The binder covers a largely helical patch on a serine/threonine protein phosphatase from Acuticoccus, where aromatic side chains lie among arginines, acidic residues and adjoining loops.

Target sequence: MNADLPEGVRVYAIGDVHGCAKMLDRLLALIDEDLAADPATSVVEVFLGDYVDRGPDCAAVLKRVGEEVPGRERVRLMGNHEQAMIAALADGTMMSRWLAFGGDATLRSYGIEPNDWKHDPQALQPIVQSVLPRRDLELLTRLAYSHRIGGVIFVHAGIRPGVPLEEQSSSDMIWIREEFLTHSGPFPAFVVHGHTPVDAPEVTPWRANVDTGAVYGGALTAIVLEAGRRHRFLSVPHG

The binder is a nanobody, with binding loops CDR1, CDR2 and CDR3.

Starting sequence: QVQLQESGGGLVQAGGSLRLSCAASGNISDGDPMGWYRQAPGKEREFVAAIDYYGYTNYADSVKGRFTISRDNAKNTVYLQMNSLKPEDTAVYYCASLFTDYWGQGTQVTVSS

This is the structural model for those sequences.
């Protein structure tokens, strides 16, 4: 498909990372190589959410996502896993639920063993706040629920059919699955999303899913969008 | 609105097995992760196991290797297979949706020595 983007803008949108820091490094290197071989006037990297939980090095992923790269705009979206983490940091009664959802892997990546607190997981709240680098805590406060470039909207999960973009709920944008995925369109914009893992990246006339299940043994995938060109994928295999 | 209904609790001898079921009626928000928690008399409620829509599982250390959580998305039902039961597993077991905060009424599991 040919994306409805401003002339001269190239977008790389990166699917769910879930702590797969080595795969993210390799994918970012592929993006560098793509730009070196075929430069673009304006470059936007969109991180679609779900940087943390389940995978081996969530701390390294947050650090990489938070870094600025000269000559590139970086957009960092909220995933449902980041929202669960933020909720647990704000309210210790949510800590047990976040840990059950994969937050235990996130804490281990920061050198915190959640099992040491199995009888009082709420006590982890102030500990996590003191251990996490300020840059990571600040990054979590700046995550957006969606981002629009021309006729394309970037969102972690999707949008609710039949609802105008300005009326979309934040909960739907990070949690929706079946109602969005099974809808044949139209949508008010072309939707680039992750959240629901697929074996290979999917493109329909109305949406692209780039969550190829990196943490589950699949690839880590970026979609490449540019006005006047067909979409492309960059992928790195699990490992 | 969502209702969670547990079943399968009861009395069992140590070393025995039970299988708990949690049937959800209504619309669980788009694969919200489901979990089992338990509360023994005089203790606080504690995490047992969780499963997401795509089969990612997490277990408390005290039950790893003995308990298995599974999910049938078509039936909107979550199961907890409990093997090698110990008297310390005695509790009321609750099914919950982790992020939409629905809870079942609980089912009693009693493990005799």
């Amino acid at each position: 498909m040919n994306a409805d983007l401003p002339e001269g803008v190239r977008v790389y949108a990166i699917g769910d990372v879930h702590g797969c820091a080595k795969m993210l490094d390799r994918l970012l290197a592929l993006i560098d190589e793509d730009l070196a071989a075929d430069p673009a006037t304006s470059v936007v990297e969109v991180f679609l959410g779900d940087y943390v939980d389940r995978g081996p090095d969530c701390a390294a992923v947050l650090k990489r996502v938070g870094e600025e790269v000269p000559g590139r705009e970086r957009v960092r979206l909220m995933g449902n896993h980041e929202q669960a983490m933020i909720a647990a940091l704000a309210d210790g009664t949510m800590m047990s639920r976040w840990l059950a959802f994969g937050g235990d892997a996130t804490l281990r990546s920061y050198g915190i063993e959640p099992n040491d607190w199995k009888h009082d997981p709420q006590a982890l709240q102030p500990i996590v706040q003191s251990v996490l680098p300020r840059r990571d805590l600040e990054l979590l406060t700046r995550l957006a629920y969606s981002h629009r470039i021309g006729g394309v909207i970037f969102v972690h999960a999707g949008i609710r059919p039949g609802v105008p973009l300005e009326e979309q709920s934040s909960s739907d944008m990070i949690w929706i699955r079946e109602e969005f995925l099974t809808h044949s369109g139209p949508f008010p914009a072309f939707v680039v999303h992750g959240h629901t893992p697929v074996d290979a990246p999917e493109v329909t006339p109305w949406r692209a899913n780039v969550d190829t299940g990196a943490v589950y043994g699949g690839a880590l995938t970026a979609i490449v969008l540019e006005a006047g060109r067909r979409h492309r994928f960059l992928s790195v295999p699990h490992g | 609105q969502v209702q969670l209904q547990e079943s399968g609790g009861g009395l069992v001898q140590a070393g025995g097995s039970l299988r708990l079921s949690c049937a959800a009626s209504g619309n669980i928000s788009d694969g919200d992760p489901m979990g089992w928690y338990r509360q023994a008399p005089g203790k606080e409620r504690e995490f047992v196991a969780a499963i997401d829509y795509y089969g990612y599982t997490n277990y408390a250390d005290s039950v790893k290797g003995r308990f298995t959580i599974s999910r049938d998305n078509a039936k909107n039902t979550v199961y907890l297979q409990m093997n090698s039961l110990k008297p310390e597993d005695t509790a009321v077991y609750y099914c919950a949706s982790l992020f939409t905060d629905y809870w079942g009424q609980g089912t009693q599991v009693t493990v005799s020595s």

All structures and outcomes here come from computational prediction of the interface, and none has been checked by experiment. Numbering runs sequentially along each chain, without an antibody scheme. Residues belong to the binder unless marked as the target's.

## Variant 1

Problem: N58 hydrogen-bonds to target D104 and the backbone of target L99 and A100, while D101 forms a salt bridge with target R97. What does N58D/D101A do?

Solution: It ranks far lower than the start, with no reliable placement. Aspartate probably faces repulsion from target D104, and alanine cannot keep the salt bridge.

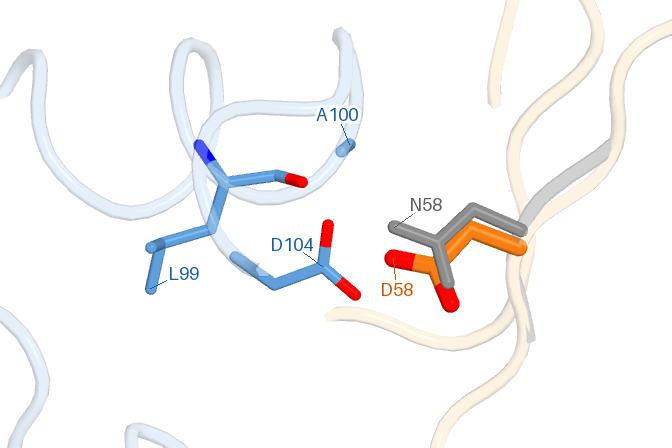
N58D beside target L99, A100 and D104, with the old side chain gray, the new one orange and target residues blue. Dashes in these pictures mark polar contacts in a single prediction; the text goes by what most predictions agree on, which may be fewer bonds.

## Variant 2

Problem: D32 grazes target W175, and D52 pairs with target R54. How does D32N/D52G fare?

Solution: Predicted affinity is much lower, and the binding geometry is uncertain. Losing the D52 salt bridge is a plausible cause, though both replacements remove negative charge.

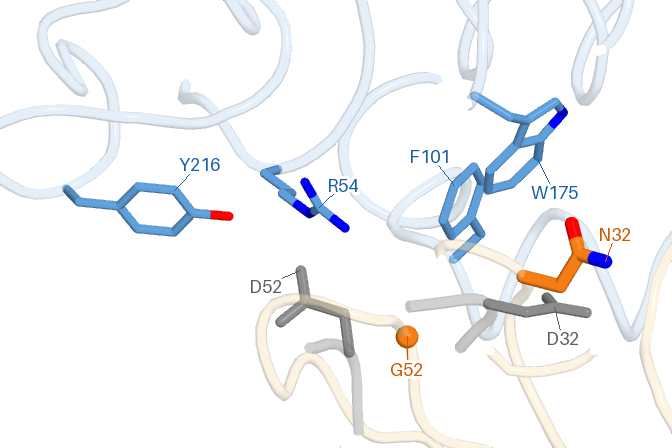
D52G and D32N with target R54, F101, W175 and Y216.

## Variant 3

Problem: Y54 rests against target R177, T196 and P197, and the L98 backbone hydrogen-bonds to target R97. What follows from Y54W/L98T?

Solution: Computed binding goes down sharply, leaving no dependable contacts to inspect. Tryptophan may fit poorly, or threonine may shift the CDR3 backbone.

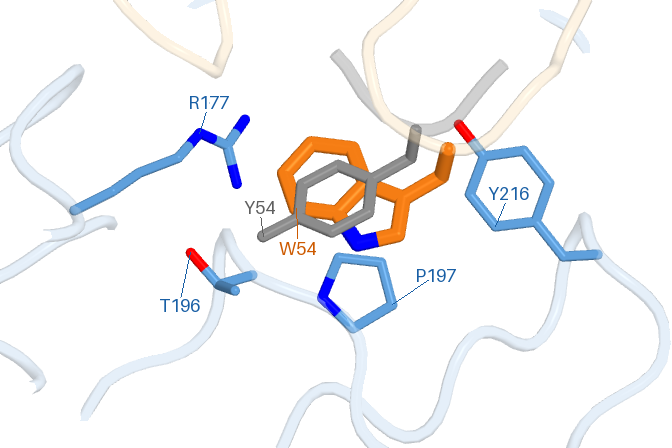
Y54W near target R177, T196, P197 and Y216.

## Variant 4

Problem: A50 touches target A100, and L98 holds target R97 through its backbone. Where does A50V/L98Q rank?

Solution: It comes out behind in the prediction. Without a trustworthy bound structure, contacts cannot explain the loss or assign it to either replacement.

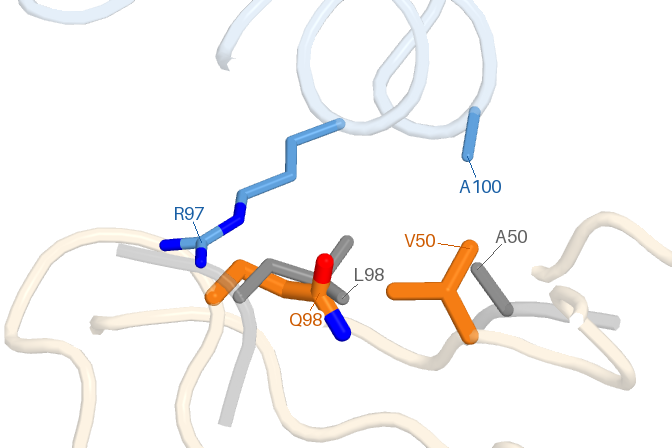
L98Q and A50V with target R97 and A100.

## Variant 5

Problem: D30 lies against target R177, and N58 bonds to target L99, A100 and D104. What happens with D30F/N58W?

Solution: The pair is predicted to destabilize the complex severely, and no clear binding mode emerges. Tryptophan probably cannot reproduce the hydrogen bonds of the compact amide, although D30F may contribute.

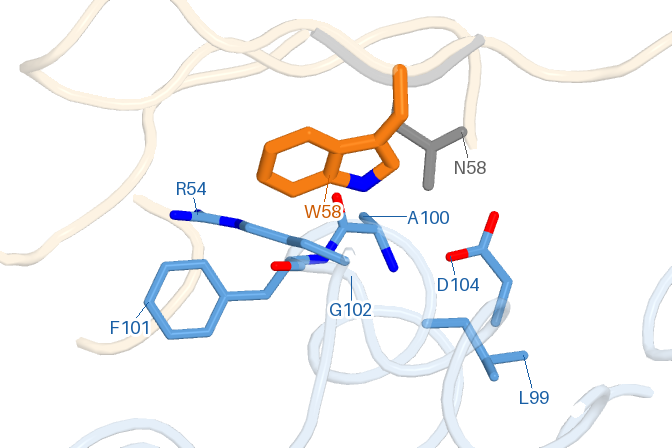
N58W laid onto the earlier design's pose, near target L99, A100 and D104.

## Variant 6

Problem: N27 has no lasting target contact, whereas F99 nestles among target A84, M94, R97, F101 and W175. What is the effect of N27I/F99W?

Solution: Predicted affinity is lower. I27 also lacks a steady partner, and W99 keeps only target A84 and W175, suggesting that the larger ring seats less well. D52 gains a hydrogen bond to target Y216, but N58 loses its bond to target A100, and D30 approaches the like-charged target E178.

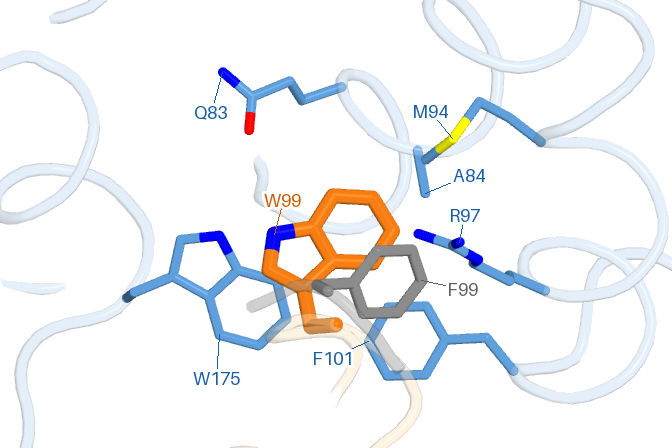
F99W among target A84, M94, R97, F101 and W175.

## Variant 7

Problem: D30 contacts target R177, and F99 fills the mostly hydrophobic patch around target F101 and W175. How does D30H/F99L compare?

Solution: It falls far behind in the prediction and finds no settled position. Leucine may be a poor substitute for a flat ring among aromatic neighbours, though its effect is not isolated.

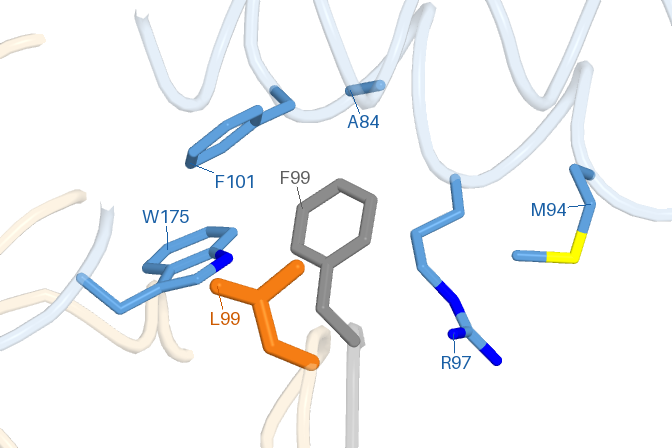
F99L with target A84, M94, R97, F101 and W175.

## Variant 8

Problem: Y54 covers target R177, T196 and P197, while Y56 leans on target R54 and G102. What does Y54G/Y56S do?

Solution: Computed binding drops steeply, and the nanobody cannot be placed with confidence. Removing both rings probably strips too much contact surface from CDR2, and glycine may loosen the loop.

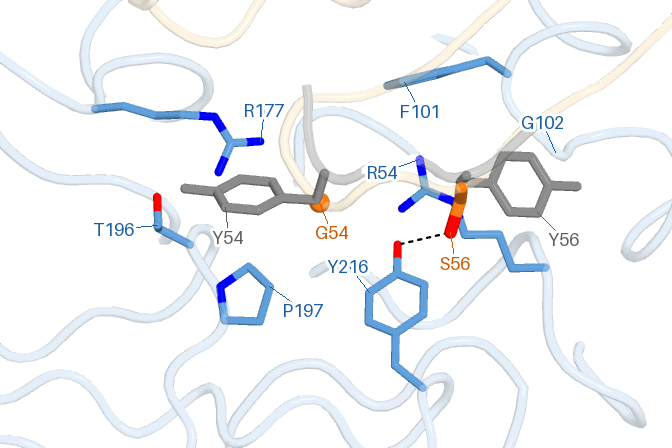
Y56S and Y54G near target R54, G102, R177, T196 and P197.

## Variant 9

Problem: Y56 meets target R54 and G102, and F99 sits by target F101 and W175. What comes of Y56R/F99V?

Solution: This variant ranks much lower, without a convincing bound arrangement. Arginine may repel target R54, and valine probably leaves the hydrophobic patch underfilled.

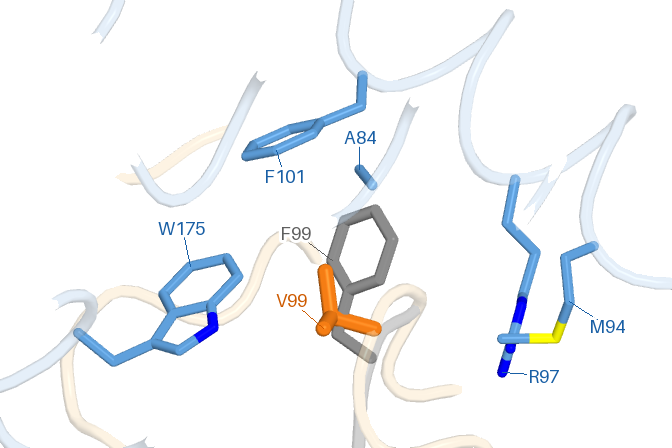
F99V among target A84, M94, R97, F101 and W175.

## Variant 10

Problem: Y56 lies on target R54 and G102, and D101 pairs with target R97. How does Y56R/D101H fare?

Solution: Predicted affinity is far lower, so the start remains the best design so far. The geometry is unresolved, but adding positive charge and removing negative charge plausibly suits these target arginines badly.

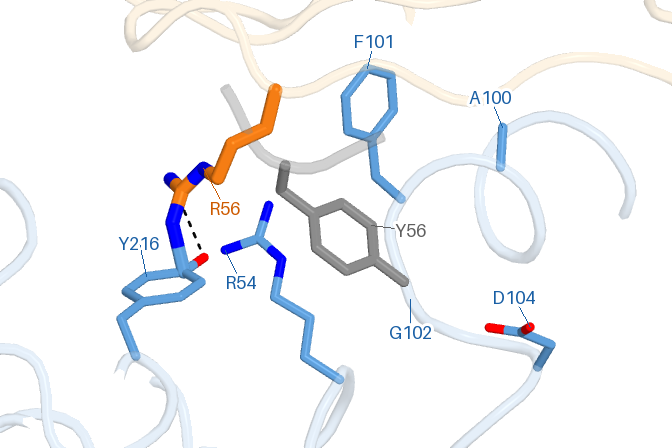
Y56R beside target R54, F101, G102 and Y216.

## Variant 11

Problem: D30 presses on target R177, and Y56 on target R54 and G102. What follows from D30G/Y56W?

Solution: Computed binding goes up greatly, and both replacements are carried forward. W56 keeps the old contacts and adds target F101 and Y216, while G30 only brushes target W175 and R177. The broader ring probably buries more surface, though removing D30 may also help.

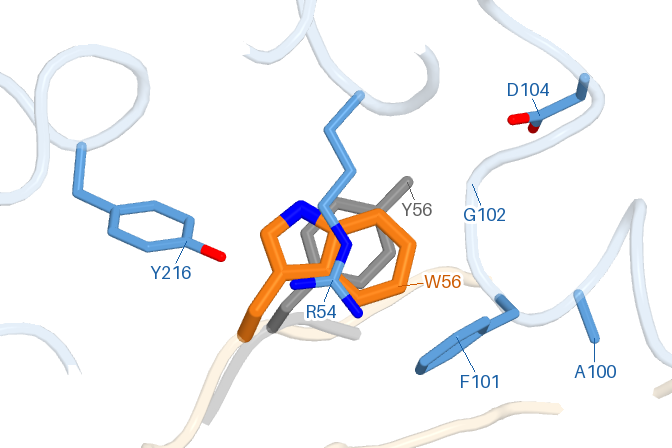
Y56W beside target R54, F101, G102 and Y216.

## Variant 12

Problem: In the best design so far, Y54 touches target R177, T196 and P197, and F99 touches target A84, M94, R97, F101 and W175. Where does Y54D/F99Y rank?

Solution: It ranks higher, and both replacements stay. D54 contacts target P197 and Y216, hydrogen-bonding to the latter. Y99 rests on target W175 and hydrogen-bonds to target S171, while D52 settles against target R54. The new polar bonds may outweigh the lost packing, but neither replacement can be credited alone.

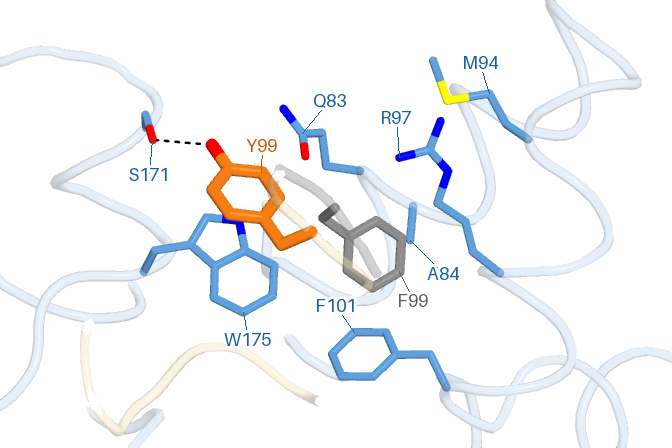
F99Y with target M94, R97, F101, S171 and W175.

## Variant 13

Problem: P33 sits against target F101 and W175, and W56 spans target R54, F101, G102 and Y216. What does P33W/W56Q do?

Solution: It is predicted to destabilize the complex strongly relative to variant 12, and its placement is unreliable. Tryptophan may crowd the proline's site, while glutamine gives up a broad aromatic face.

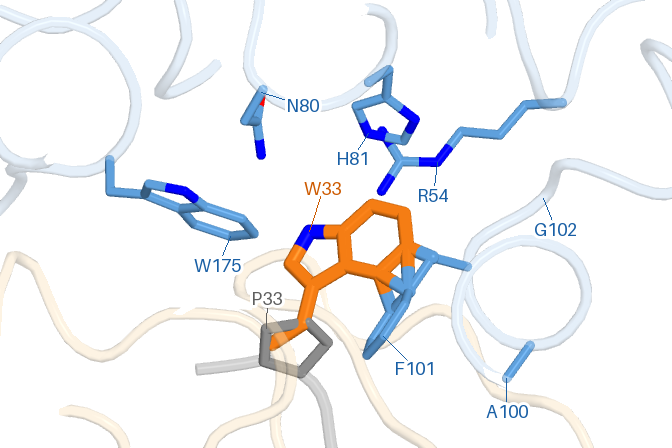
P33W near target R54, H81, F101 and W175.

## Variant 14

Problem: D52 forms a salt bridge with target R54, while Y53 lies along target R177 and hydrogen-bonds to target E178. What happens with D52Q/Y53F?

Solution: The prediction puts it far behind, with no well-defined complex. Glutamine lacks the charge and phenylalanine the hydroxyl, so either missing polar link could be responsible.

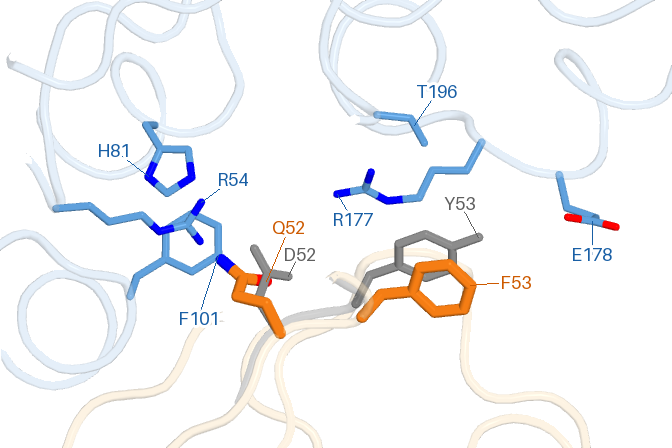
D52Q and Y53F with target R54, R177 and E178.

## Variant 15

Problem: G31 skims target W175 and R177, and Y53 engages target R177 and E178. How does G31I/Y53R compare?

Solution: Predicted affinity is much lower. I31 finds no steady contact. R53 forms a salt bridge with target E178, D54 forms one with target R177, and Y99 reaches target A84. However, D54 leaves target Y216 and D52 loses its packing against target R54. The new charge pairs apparently fail to make up for a disturbed CDR2 fit.

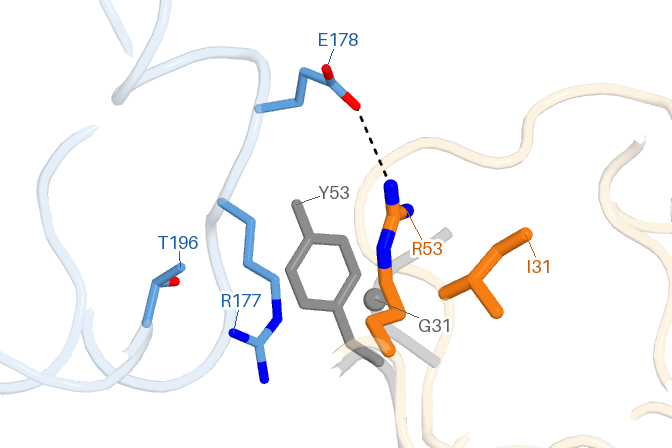
Y53R and G31I near target R177, E178 and T196.

## Variant 16

Problem: P33 contacts the rings of target F101 and W175. What does P33M do alone?

Solution: Computed binding falls a long way. M33 retains only target F101. D32 moves onto target W175, and both D32 and D54 pair with target R177. Meanwhile A50 loses target A100, D52 its packing against target R54, and D54 its hydrogen bond to target Y216. Proline's compact, rigid ring probably helps seat the surrounding interface.

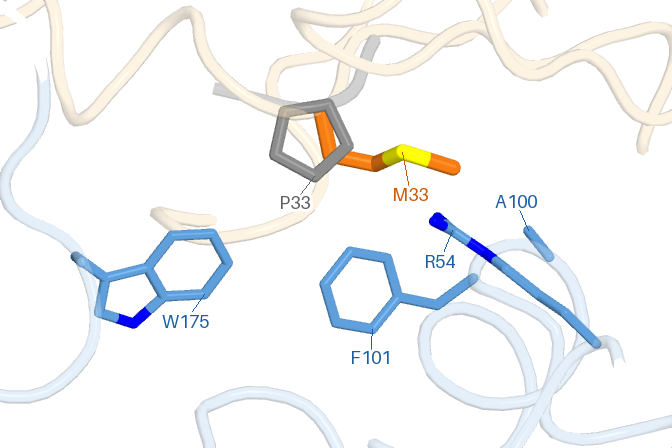
P33M with target R54, A100, F101 and W175.

## Variant 17

Problem: The methyl group of A50 touches target A100. What is the effect of A50L?

Solution: It is predicted to stabilize the complex and is kept. L50 reaches both target A100 and F101, probably filling spare hydrophobic space. D52 adds a salt bridge with target R177, Y53 packs against target E178, and L98 meets target F101. These gains seem to outweigh the hydrogen bonds lost from N58 to target L99 and D104, and from Y99 to target S171.

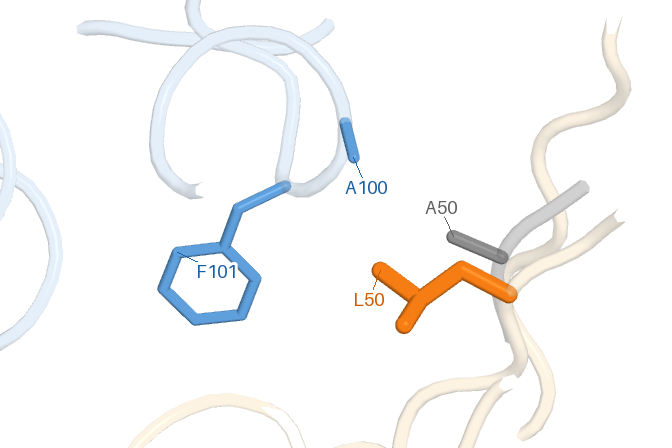
A50L beside target A100 and F101.

## The resulting design

The best design overall is variant 17, which carries D30G/A50L/Y54D/Y56W/F99Y. It ranks far higher than the start, with a confidently predicted interface.

Final sequence: QVQLQESGGGLVQAGGSLRLSCAASGNISGGDPMGWYRQAPGKEREFVALIDYDGWTNYADSVKGRFTISRDNAKNTVYLQMNSLKPEDTAVYYCASLYTDYWGQGTQVTVSS

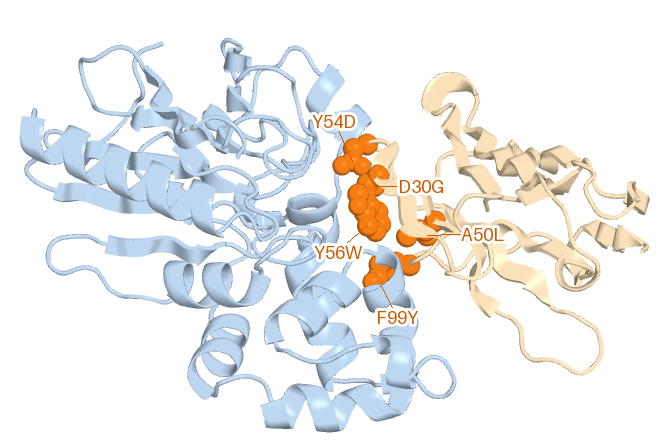
The whole final complex, with the target pale blue, the binder pale orange and side chains that differ from the start as orange spheres.

## What this target wants

The predictions favor close hydrophobic cover of target A100, F101 and W175, supplied by P33, framework F47, L50, W56, L98 and Y99. Single replacements support proline over methionine at 33 and leucine over alanine at 50. Paired replacements suggest, less firmly, tryptophan at 56 and tyrosine or phenylalanine at 99.

Around this core, the favored designs face arginines with acids: D52 meets target R54 and R177, and D101 meets target R97. Hydrogen bonds join Y53 to target E178, D54 to target Y216, and N58 to the backbone of target A100.

The predictions argue against bulk at 33, arginine or smaller polar residues at 56, aliphatic residues or tryptophan at 99, and giving up D52, Y53, N58 or D101. Apart from P33M, these warnings rest on paired replacements, so each position's share remains uncertain.